Q: What chemical problem does this site pose for an antibody?

A: The target, an outer membrane beta-barrel protein from Pseudomonadota, presents aliphatic and aromatic side chains alongside acidic ones. A binder has to cover nonpolar surface while leaving charged groups either solvated or paired.

Q: Here is the target: MAADTGWYAGVGVGGSKAKDVGSAAEVDASLLADYGITATSTAEDTDTAWKLFAGYRINKNFAVEGSYADLGKATFDSTVTAPAAGTVNISWKSKAWSLAAVGILPVTDQFEVFGKIGGHFWDVDMSVTATGGGGTAAGSASDDGTSWLYGVGASYSFSKNIAVRAEWERYQDVGDENTTGKSDVDMLSVGVQYKF

And here is the starting antibody Fv: VH: QVQLVQSGAEVKKPGASVKVSCKASGYSFFIYKIEWVRQAPRQGLEWMGEIVFFIGYYRLNQKFKDRVTMTRDTSTSTVYMELSSLRSEDTAVYYCARNDLRGKGSYWGQGTLVTVSS VL: DIVMTQTPLSLSVTPGQPASISCRSSQSLLNILGINKLYWYLHKPGQPPQLLIYEASNRASGVPDRFSGSGSGTDFTLKISRVEAEDVGVYYCMQRVQLPDTFGGGTKVEIK

Folding the sequences together gives this model.
């Protein structure tokens, strides 16, 4: 059973998935078809993610919640074998602060489902390393901005002070296509919540 | 709207060389290319060549094969096009453009006027 | 070199009326994946070129739906369903299937 009002805080861990990384196979096909370049590319669109959150439950159905999330990284790696050997490694790391309104439906005294909608303030760092022609080249970019956040989840209370939550969140439009690249990022997490 | 930033206008004599820079304001999630297109006065567009940025592979219009060099500096997101042995017919506005390998995302520079006069 | 021939060379259109531009290539623009590597650009005075259509029929991001492209192989068409004042400029087709990439001669579109 959760209290009708009060502060709460917690931590969550889980995984992230960058939704708009695209197809490594499509890149390989284009390189061969249009450039005569033979390459084997892979894209990793998932990583470990974690968050810290705190909020205030206004009543049994509503809360306001803020959070900080490390959404991990996405990578793209390419090995070129023809016409000359080379590699390209791209890393795209993201993190965000967020503020959301939370709607809560108490299903039982211990089990609740909830949805959230709000905004997030993202920060993206991108780095690139390339090798070939007897040398190594590197570059980096970073940017920040704001966009929408929404999600759904459920919680189970072990006591009046302790609950476990599971949730799925979408951080919409993380990054900027003109500077760092842009992707939606999903986070699926399990966390522990302490109610004061 | 982000645009690529090119170096300023240049006036050159026949036989000289010109090097135009093109600074992109960031990186794509995947590999992208930078291409160069020029337009002489009262004429259409002419493709000069392109570089697949991180791989460093570049291709040129055969018309310019011995006169054009393309290079890049990955740390500053900058590409360079150098055209040598300039002729009066090389007077044109030179554009750079960033797009993905399929050519579907397109961000253009503001153009660089190169005037070749004796 | 692949020769790209545009017709007409110029087009004067009453605002709100449709316009159609033809582009013909001297060789097929299909690549080995079966994709038509044909692109349409608009070059307005005082601006760099802007991409309208990629791979024959796909609108680029931010391009109004009054623009459409069609065709395959060697014959391609750009259509503007209702020409507006902001559509004036020179339209170019371009192929990306064989080096060197080549543009058509351009079609100037004006409001009459």
């Amino acid at each position: 059973m959760a209290a009708d009002t009060g502060w709460y805080a917690g931590v969550g861990v889980g995984g992230s998935k960058a939704k708009d990384v695209g197809s490594a196979a499509e890149v390989d096909a284009s390189l061969l078809a249009d450039y005569g370049i033979t390459a084997t590319s892979t894209a990793e669109d998932t990583d470990t993610a974690w968050k810290l959150f705190a909020g205030y439950r206004i009543n049994k159905n509503f809360a306001v919640e803020g959070s900080y999330a490390d959404l991990g990284k996405a990578t793209f790696d390419s090995t070129v074998t023809a016409p000359a050997a080379g590699t390209v490694n791209i890393s795209w790391k993201s993190k965000a602060w967020s503020l959301a309104a939370v709607g809560i439906l108490p299903v039982t005294d211990q089990f609740e489902v909830f949805g959230k909608i709000g905004g997030h303030f993202w920060d993206v760092d991108m780095s690139v390393t390339a090798t070939g022609g007897g040398g190594t080249a590197a570059g980096s970019a970073s940017d920040d901005g704001t966009s929408w956040l929404y999600g759904v989840g459920a919680s189970y209370s072990f006591s009046k002070n302790i609950a476990v939550r599971a949730e799925w969140e979408r951080y919409q439009d993380v990054g900027d296509e003109n500077t760092t690249g842009k992707s939606d990022v999903d986070m699926l997490s399990v966390g522990v919540q302490y109610k004061f | 709207q982000v645009q690529l930033v090119q170096s300023g206008a240049e006036v050159k004599k026949p036989g000289a060389s010109v090097k135009v820079s093109c600074k992109a304001s960031g990186y794509s999630f995947f590999i992208y290319k930078i291409e160069w297109v020029r337009q002489a006065p009262r004429q259409g567009l002419e493709w000069m060549g392109e570089i697949v940025f991180f791989i460093g592979y570049y291709r040129l219009n055969q018309k310019f094969k011995d006169r054009v060099t393309m290079t890049r500096d990955t740390s500053t997101s900058t590409v360079y096009m150098e055209l040598s042995s300039l002729r009066s017919e090389d007077t044109a506005v030179y554009y750079c453009a960033r797009n993905d390998l399929r050519g579907k995302g397109s961000y253009w520079g503001q153009g660089t006027l190169v005037t070749v006069s004796s | 070199d692949i020769v790209m021939t545009q017709t007409p060379l110029s087009l004067s259109v009453t605002p709100g009326q449709p316009a159609s531009i033809s582009c013909r290539s001297s060789q097929s623009l299909l690549n080995i994946l079966g994709i038509n590597k044909l692109y349409w650009y608009l070059h307005k005075p005082g601006q760099p070129p802007q991409l309208l259509i990629y791979e024959a029929s796909n609108r680029a991001s931010g391009v109004p739906d009054r623009f459409s492209g069609s065709g395959s192989g060697t014959d391609f068409t750009l259509k503007i369903s209702r020409v507006e004042a902001e559509d004036v400029g020179v339209y170019y087709c371009m192929q990306r299937v064989q080096l060197p990439d080549t543009f058509g001669g351009g079609t100037k579109v004006e409001i009459k």

How should I read the comparisons?

A: Every verdict on binding is a prediction from a modeled interface, so neither structures nor outcomes are measured. Each candidate is compared with the parent, the best design so far. Numbering is sequential along each chain, following no antibody scheme.

Q: What does heavy-chain F29R do?

A: It is predicted to weaken binding. The phenylalanine only grazes target I90 and M126, and the arginine variant cannot be placed reliably. A charge may be unwelcome beside those nonpolar residues. The parent stays.

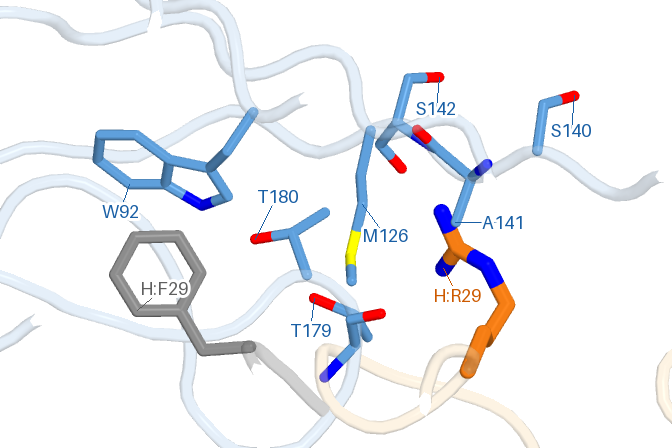
Heavy-chain F29R is overlaid on the parent's pose near target W92 and M126, with the old side chain gray, the new one orange and target residues blue. Only one of the repeated predictions is pictured each time, with dashes for its possible hydrogen bonds; some don't hold up in repeat predictions, and the text doesn't count them.

Q: And heavy-chain S28D/R102S?

A: The calculation disfavors the pair. In the parent, heavy-chain S28 has no lasting target contact and R102 just brushes target S30. The candidate lacks a dependable pose, and these sparse contacts don't explain the loss.

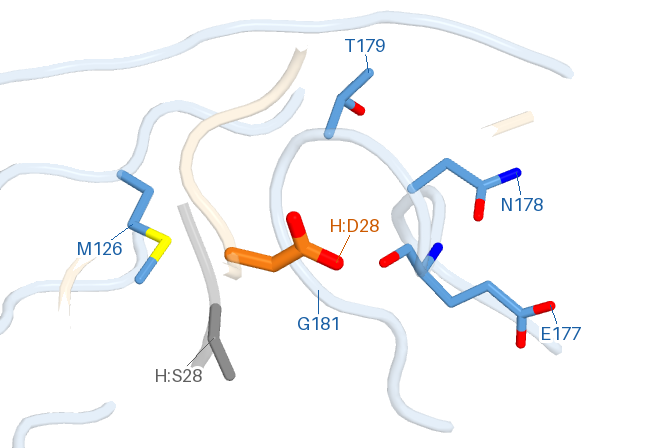
Heavy-chain S28D is shown with target M126, E177 and N178.

Q: How about heavy-chain K33T/Y58V?

A: This candidate is favored by the calculation and becomes the parent. Threonine still rests against target Y35 but lacks the lysine's hydrogen bond to it. Heavy-chain position 58 makes no steady contact either way. The contacts offer no clear reason, and neither edit can be credited alone.

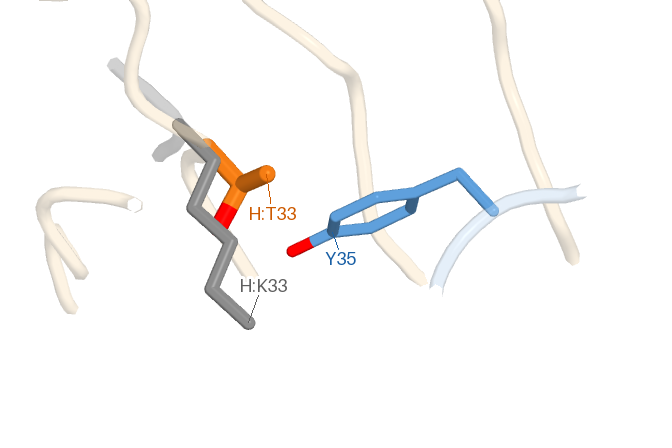
Heavy-chain K33T is shown beside target Y35.

Q: What happens with light-chain D101H?

A: It is predicted to strengthen binding and is carried forward. Neither side chain steadily touches the target, though heavy-chain V2 gains a contact with target E177. Removing a negative charge may suit an acidic site, but the effect appears indirect.

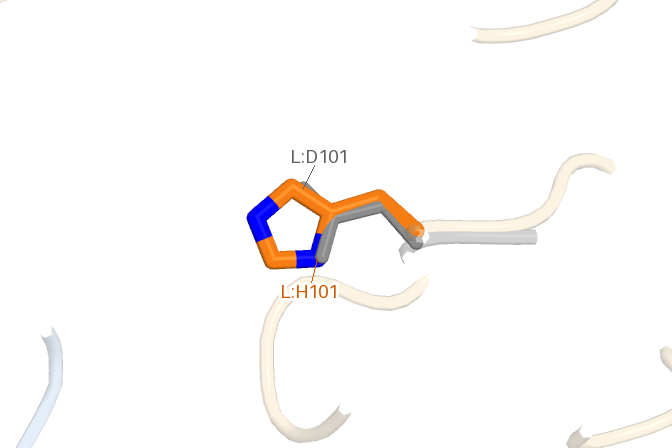
Light-chain D101H is shown with no target residue close enough to draw.

Q: And light-chain N31D?

A: Binding is predicted to weaken. The CDR-L1 asparagine hydrogen-bonds to target D34, whereas aspartate sets one negative charge beside another, which probably causes repulsion. Heavy-chain I31 also loses contact with target F76, as does heavy-chain F54 with target V88 and I90.

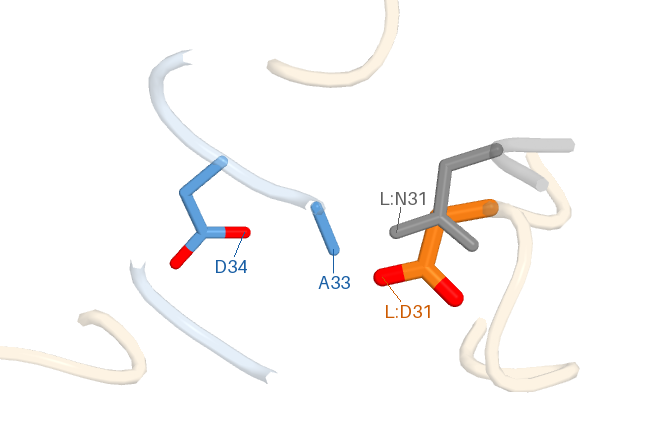
Light-chain N31D is shown next to target A33 and D34.

Q: How does heavy-chain V52N fare?

A: It is strongly disfavored by the calculation. The CDR-H2 valine sits against target Y35, while asparagine hardly reaches target I37. The pose shifts, and heavy-chain F30 leaves target V21 and G22. A polar amide seems a poor substitute for hydrocarbon against that ring.

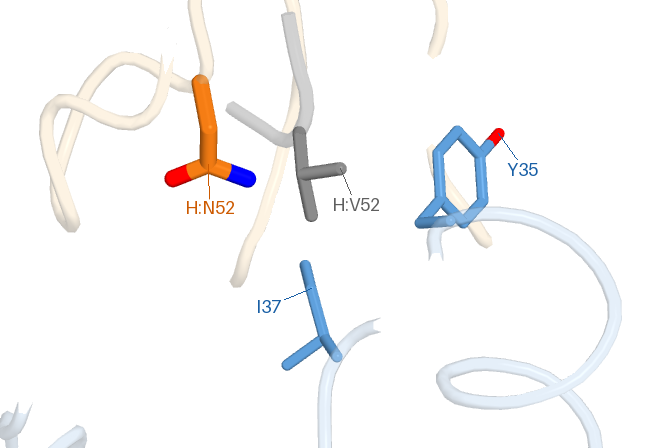
Heavy-chain V52N is shown with target Y35 and I37.

Q: What about heavy-chain F29L/R59K?

A: Together they are predicted to weaken binding. In the current parent, the phenylalanine touches target V21 and W92; leucine keeps only W92. Lysine preserves the arginine's hydrogen bond to the target D34 backbone and its contact with Y35. Heavy-chain E50 gains a hydrogen bond to target Y35, but lost nonpolar packing may outweigh it.

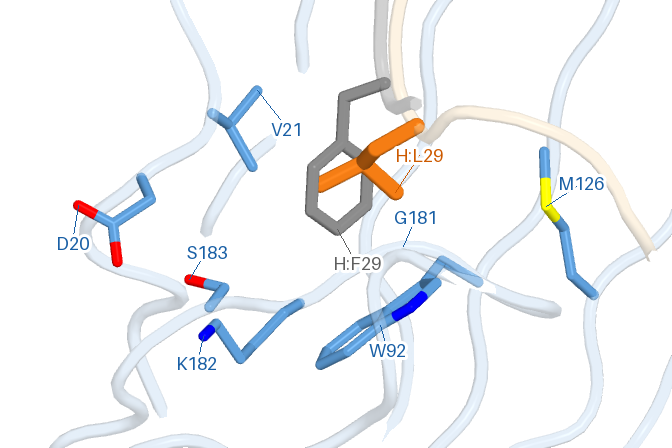
Heavy-chain F29L is shown with target V21, W92 and M126.

Q: What comes of heavy-chain L101A?

A: The calculation disfavors it. This CDR-H3 leucine nestles among target V27, S30, L31 and Y35, with a backbone hydrogen bond to Y35. Alanine merely grazes target D34, so a methyl group is presumably too short to cover this helical surface.

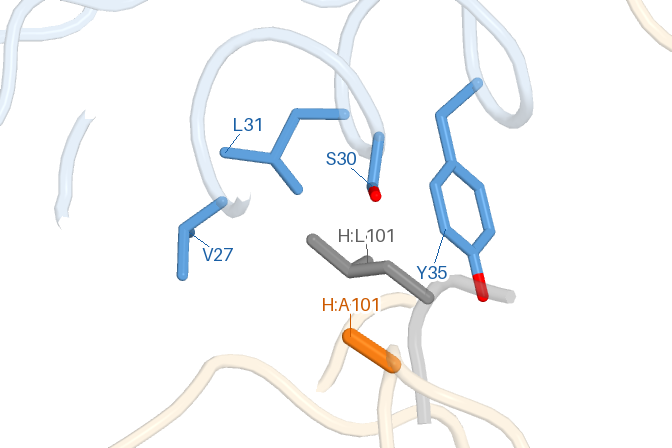
Heavy-chain L101A is shown among target V27, S30, L31 and Y35.

Q: And heavy-chain S28K?

A: Weaker binding is predicted. Serine lightly touches target I90 and M126, while lysine skims target E177 and G181 without forming a salt bridge. The pose moves, separating heavy-chain Y27 from target A141 and heavy-chain F29 from target V21. Disturbing these neighbors may be the cost.

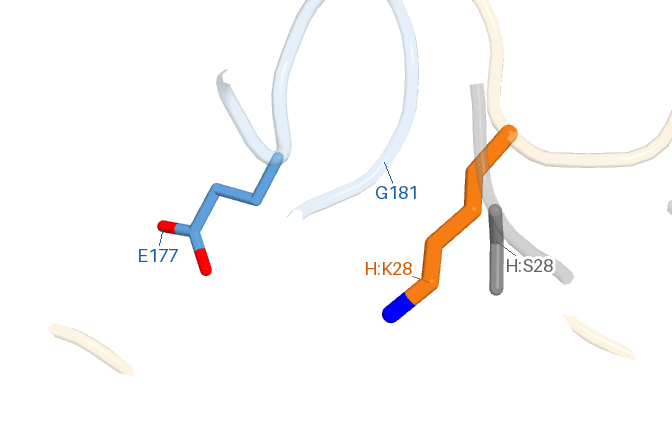
Heavy-chain S28K is shown near target E177 and G181.

Q: What about heavy-chain S28G/I55D with light-chain K37R?

A: That combination is predicted to weaken binding greatly. In the parent, heavy-chain S28 makes only glancing contacts, heavy-chain I55 lies against target I37 and V80, and light-chain K37 forms a salt bridge with target D34. The candidate has no trustworthy pose. Aspartate on a nonpolar patch is a plausible cause, but it isn't isolated here.

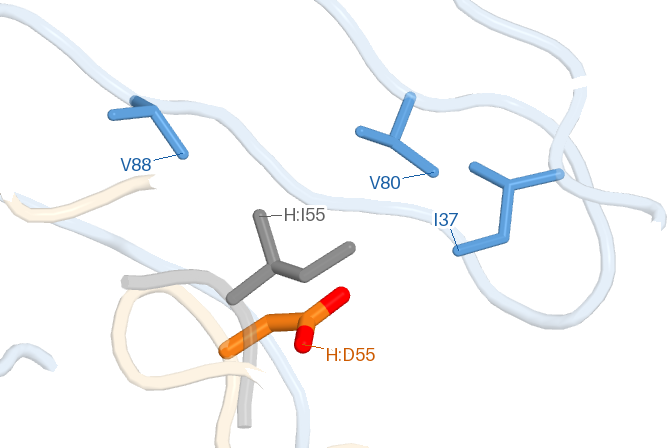
Heavy-chain I55D is overlaid on the parent's pose beside target I37, V80 and V88.

Q: And heavy-chain I55K alone?

A: The calculation strongly disfavors it. Again no reliable pose emerges, but this time a single edit is responsible. Since both charges appear in poorly ranked candidates, the patch at target I37 and V80 probably needs a hydrophobic partner.

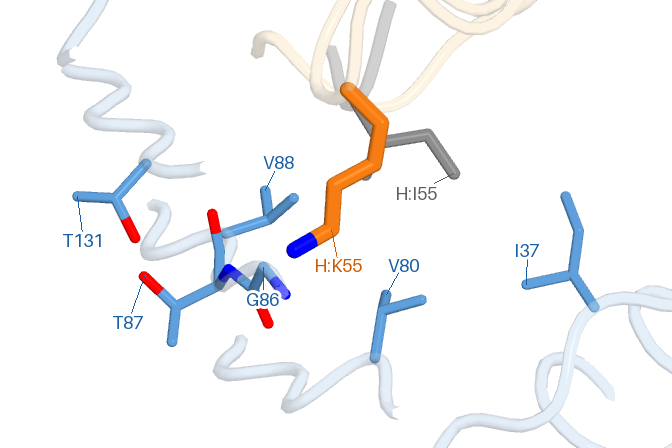
Heavy-chain I55K is overlaid on the parent's pose near target I37, V80 and V88.

Q: How does heavy-chain G26Y/Y27G/R59K compare?

A: It is disfavored by the calculation. The relocated tyrosine takes over target M126 and A141 and also reaches V128, G139 and S140, while both CDR-H1 positions still pair with the target backbone. Lysine keeps target Y35 but loses the hydrogen bond to the D34 backbone. These mixed changes don't clearly explain the result.

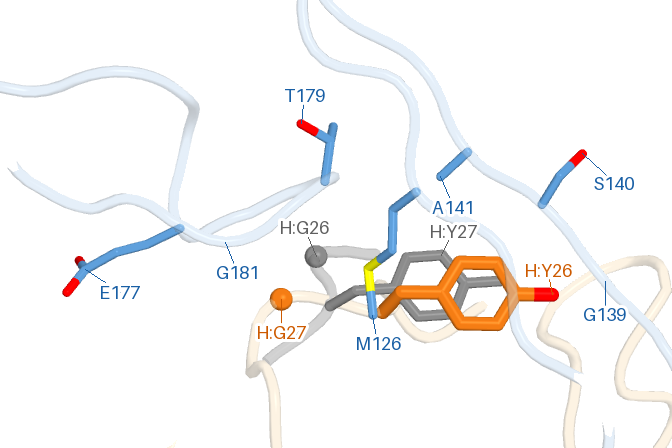
Heavy-chain G26Y/Y27G is shown with target M126, A141 and T179.

Q: What does heavy-chain F30G/I55N/L101F do?

A: Binding is predicted to weaken sharply. Glycine gives up the ring's contacts with target V21, G22 and V27, and asparagine trades target I37 and V80 for A84. The new phenylalanine retains target L31 and Y35 but loses V27, S30 and the backbone hydrogen bond. The pose shifts, perhaps because several nonpolar anchors change at once.

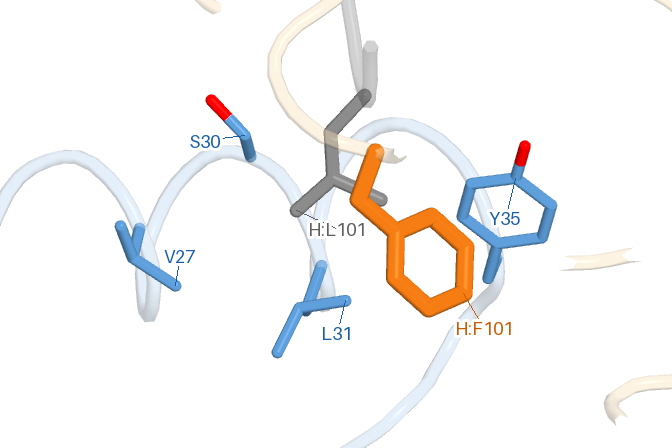
Heavy-chain L101F is shown with target V27, S30, L31 and Y35.

Q: And heavy-chain V52T/Y57N with light-chain K37A?

A: The calculation heavily disfavors this candidate. In a shifted pose, threonine meets target I37 instead of Y35, asparagine keeps target P83 but loses I37, and alanine cannot make the salt bridge to target D34. Any of these losses could contribute.

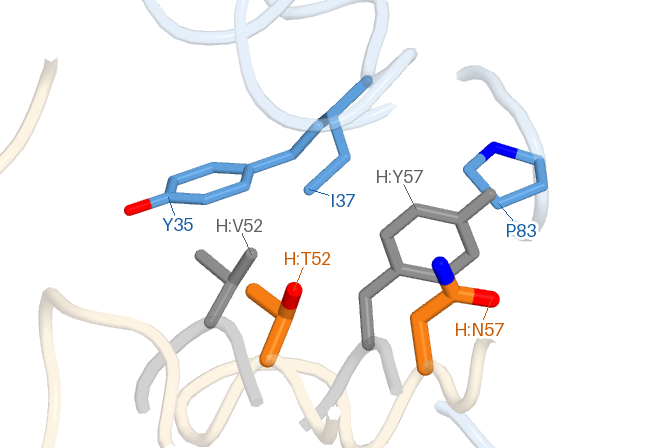
Heavy-chain V52T/Y57N is shown with target Y35, I37 and P83.

Q: What about heavy-chain F30R/T33K with light-chain I35R?

A: These edits are predicted to strengthen binding and are kept. Heavy-chain R30 exchanges nonpolar packing for hydrogen bonds to the backbone of target D20 and V21, and heavy-chain K33 restores the hydrogen bond to target Y35. Where light-chain I35 had no steady contact, arginine forms a salt bridge with target E26 and a hydrogen bond to S30. Heavy-chain R102 also pairs with target E26. These charges probably help because they find partners, though their separate contributions are unknown.

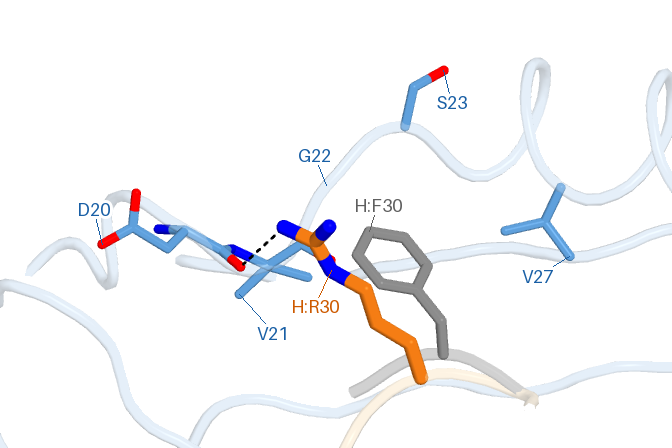
Heavy-chain F30R is shown with target D20, V21, G22 and V27.

Q: Which design is best overall?

A: That last candidate, which the calculation favors far above the start. It carries heavy-chain F30R/Y58V and light-chain I35R/D101H, with heavy-chain position 33 back to lysine, and its interface is predicted with confidence.

Its sequence is: VH: QVQLVQSGAEVKKPGASVKVSCKASGYSFRIYKIEWVRQAPRQGLEWMGEIVFFIGYVRLNQKFKDRVTMTRDTSTSTVYMELSSLRSEDTAVYYCARNDLRGKGSYWGQGTLVTVSS VL: DIVMTQTPLSLSVTPGQPASISCRSSQSLLNILGRNKLYWYLHKPGQPPQLLIYEASNRASGVPDRFSGSGSGTDFTLKISRVEAEDVGVYYCMQRVQLPHTFGGGTKVEIK

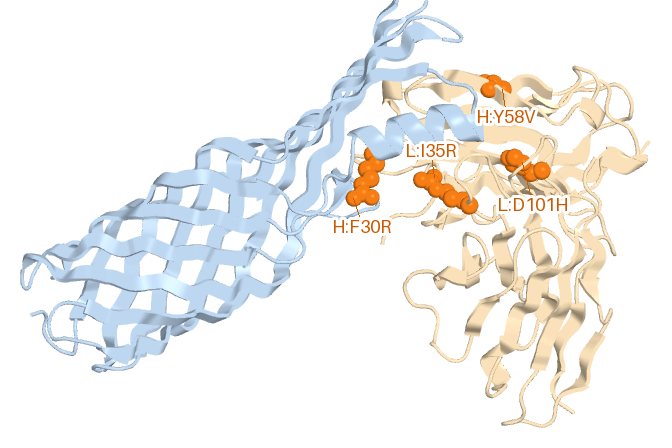
The final complex shows the target in pale blue and the binder in pale orange, with side chains that differ from the start as orange spheres.

Q: So what does this target want from a binder?

A: The predictions favor hydrophobic side chains on its nonpolar patches: heavy-chain V52 against target Y35, heavy-chain I55 against target I37 and V80, and heavy-chain L101 against target L31 and Y35. Single edits support all three. Aromatic heavy-chain Y27, F29, F54 and Y57 extend that surface, although F54 is never varied.

Around it, the predictions favor hydrogen-bond donors and positive charges with partners in reach: light-chain N31 and K37 at target D34, light-chain R35 and heavy-chain R102 at target E26, and heavy-chain R30 at the target backbone. Most of that evidence comes from combined edits. The changes to avoid are an acid facing target D34, a charge at heavy-chain 28, 29 or 55, a polar side chain at heavy-chain 52, and truncation of heavy-chain L101.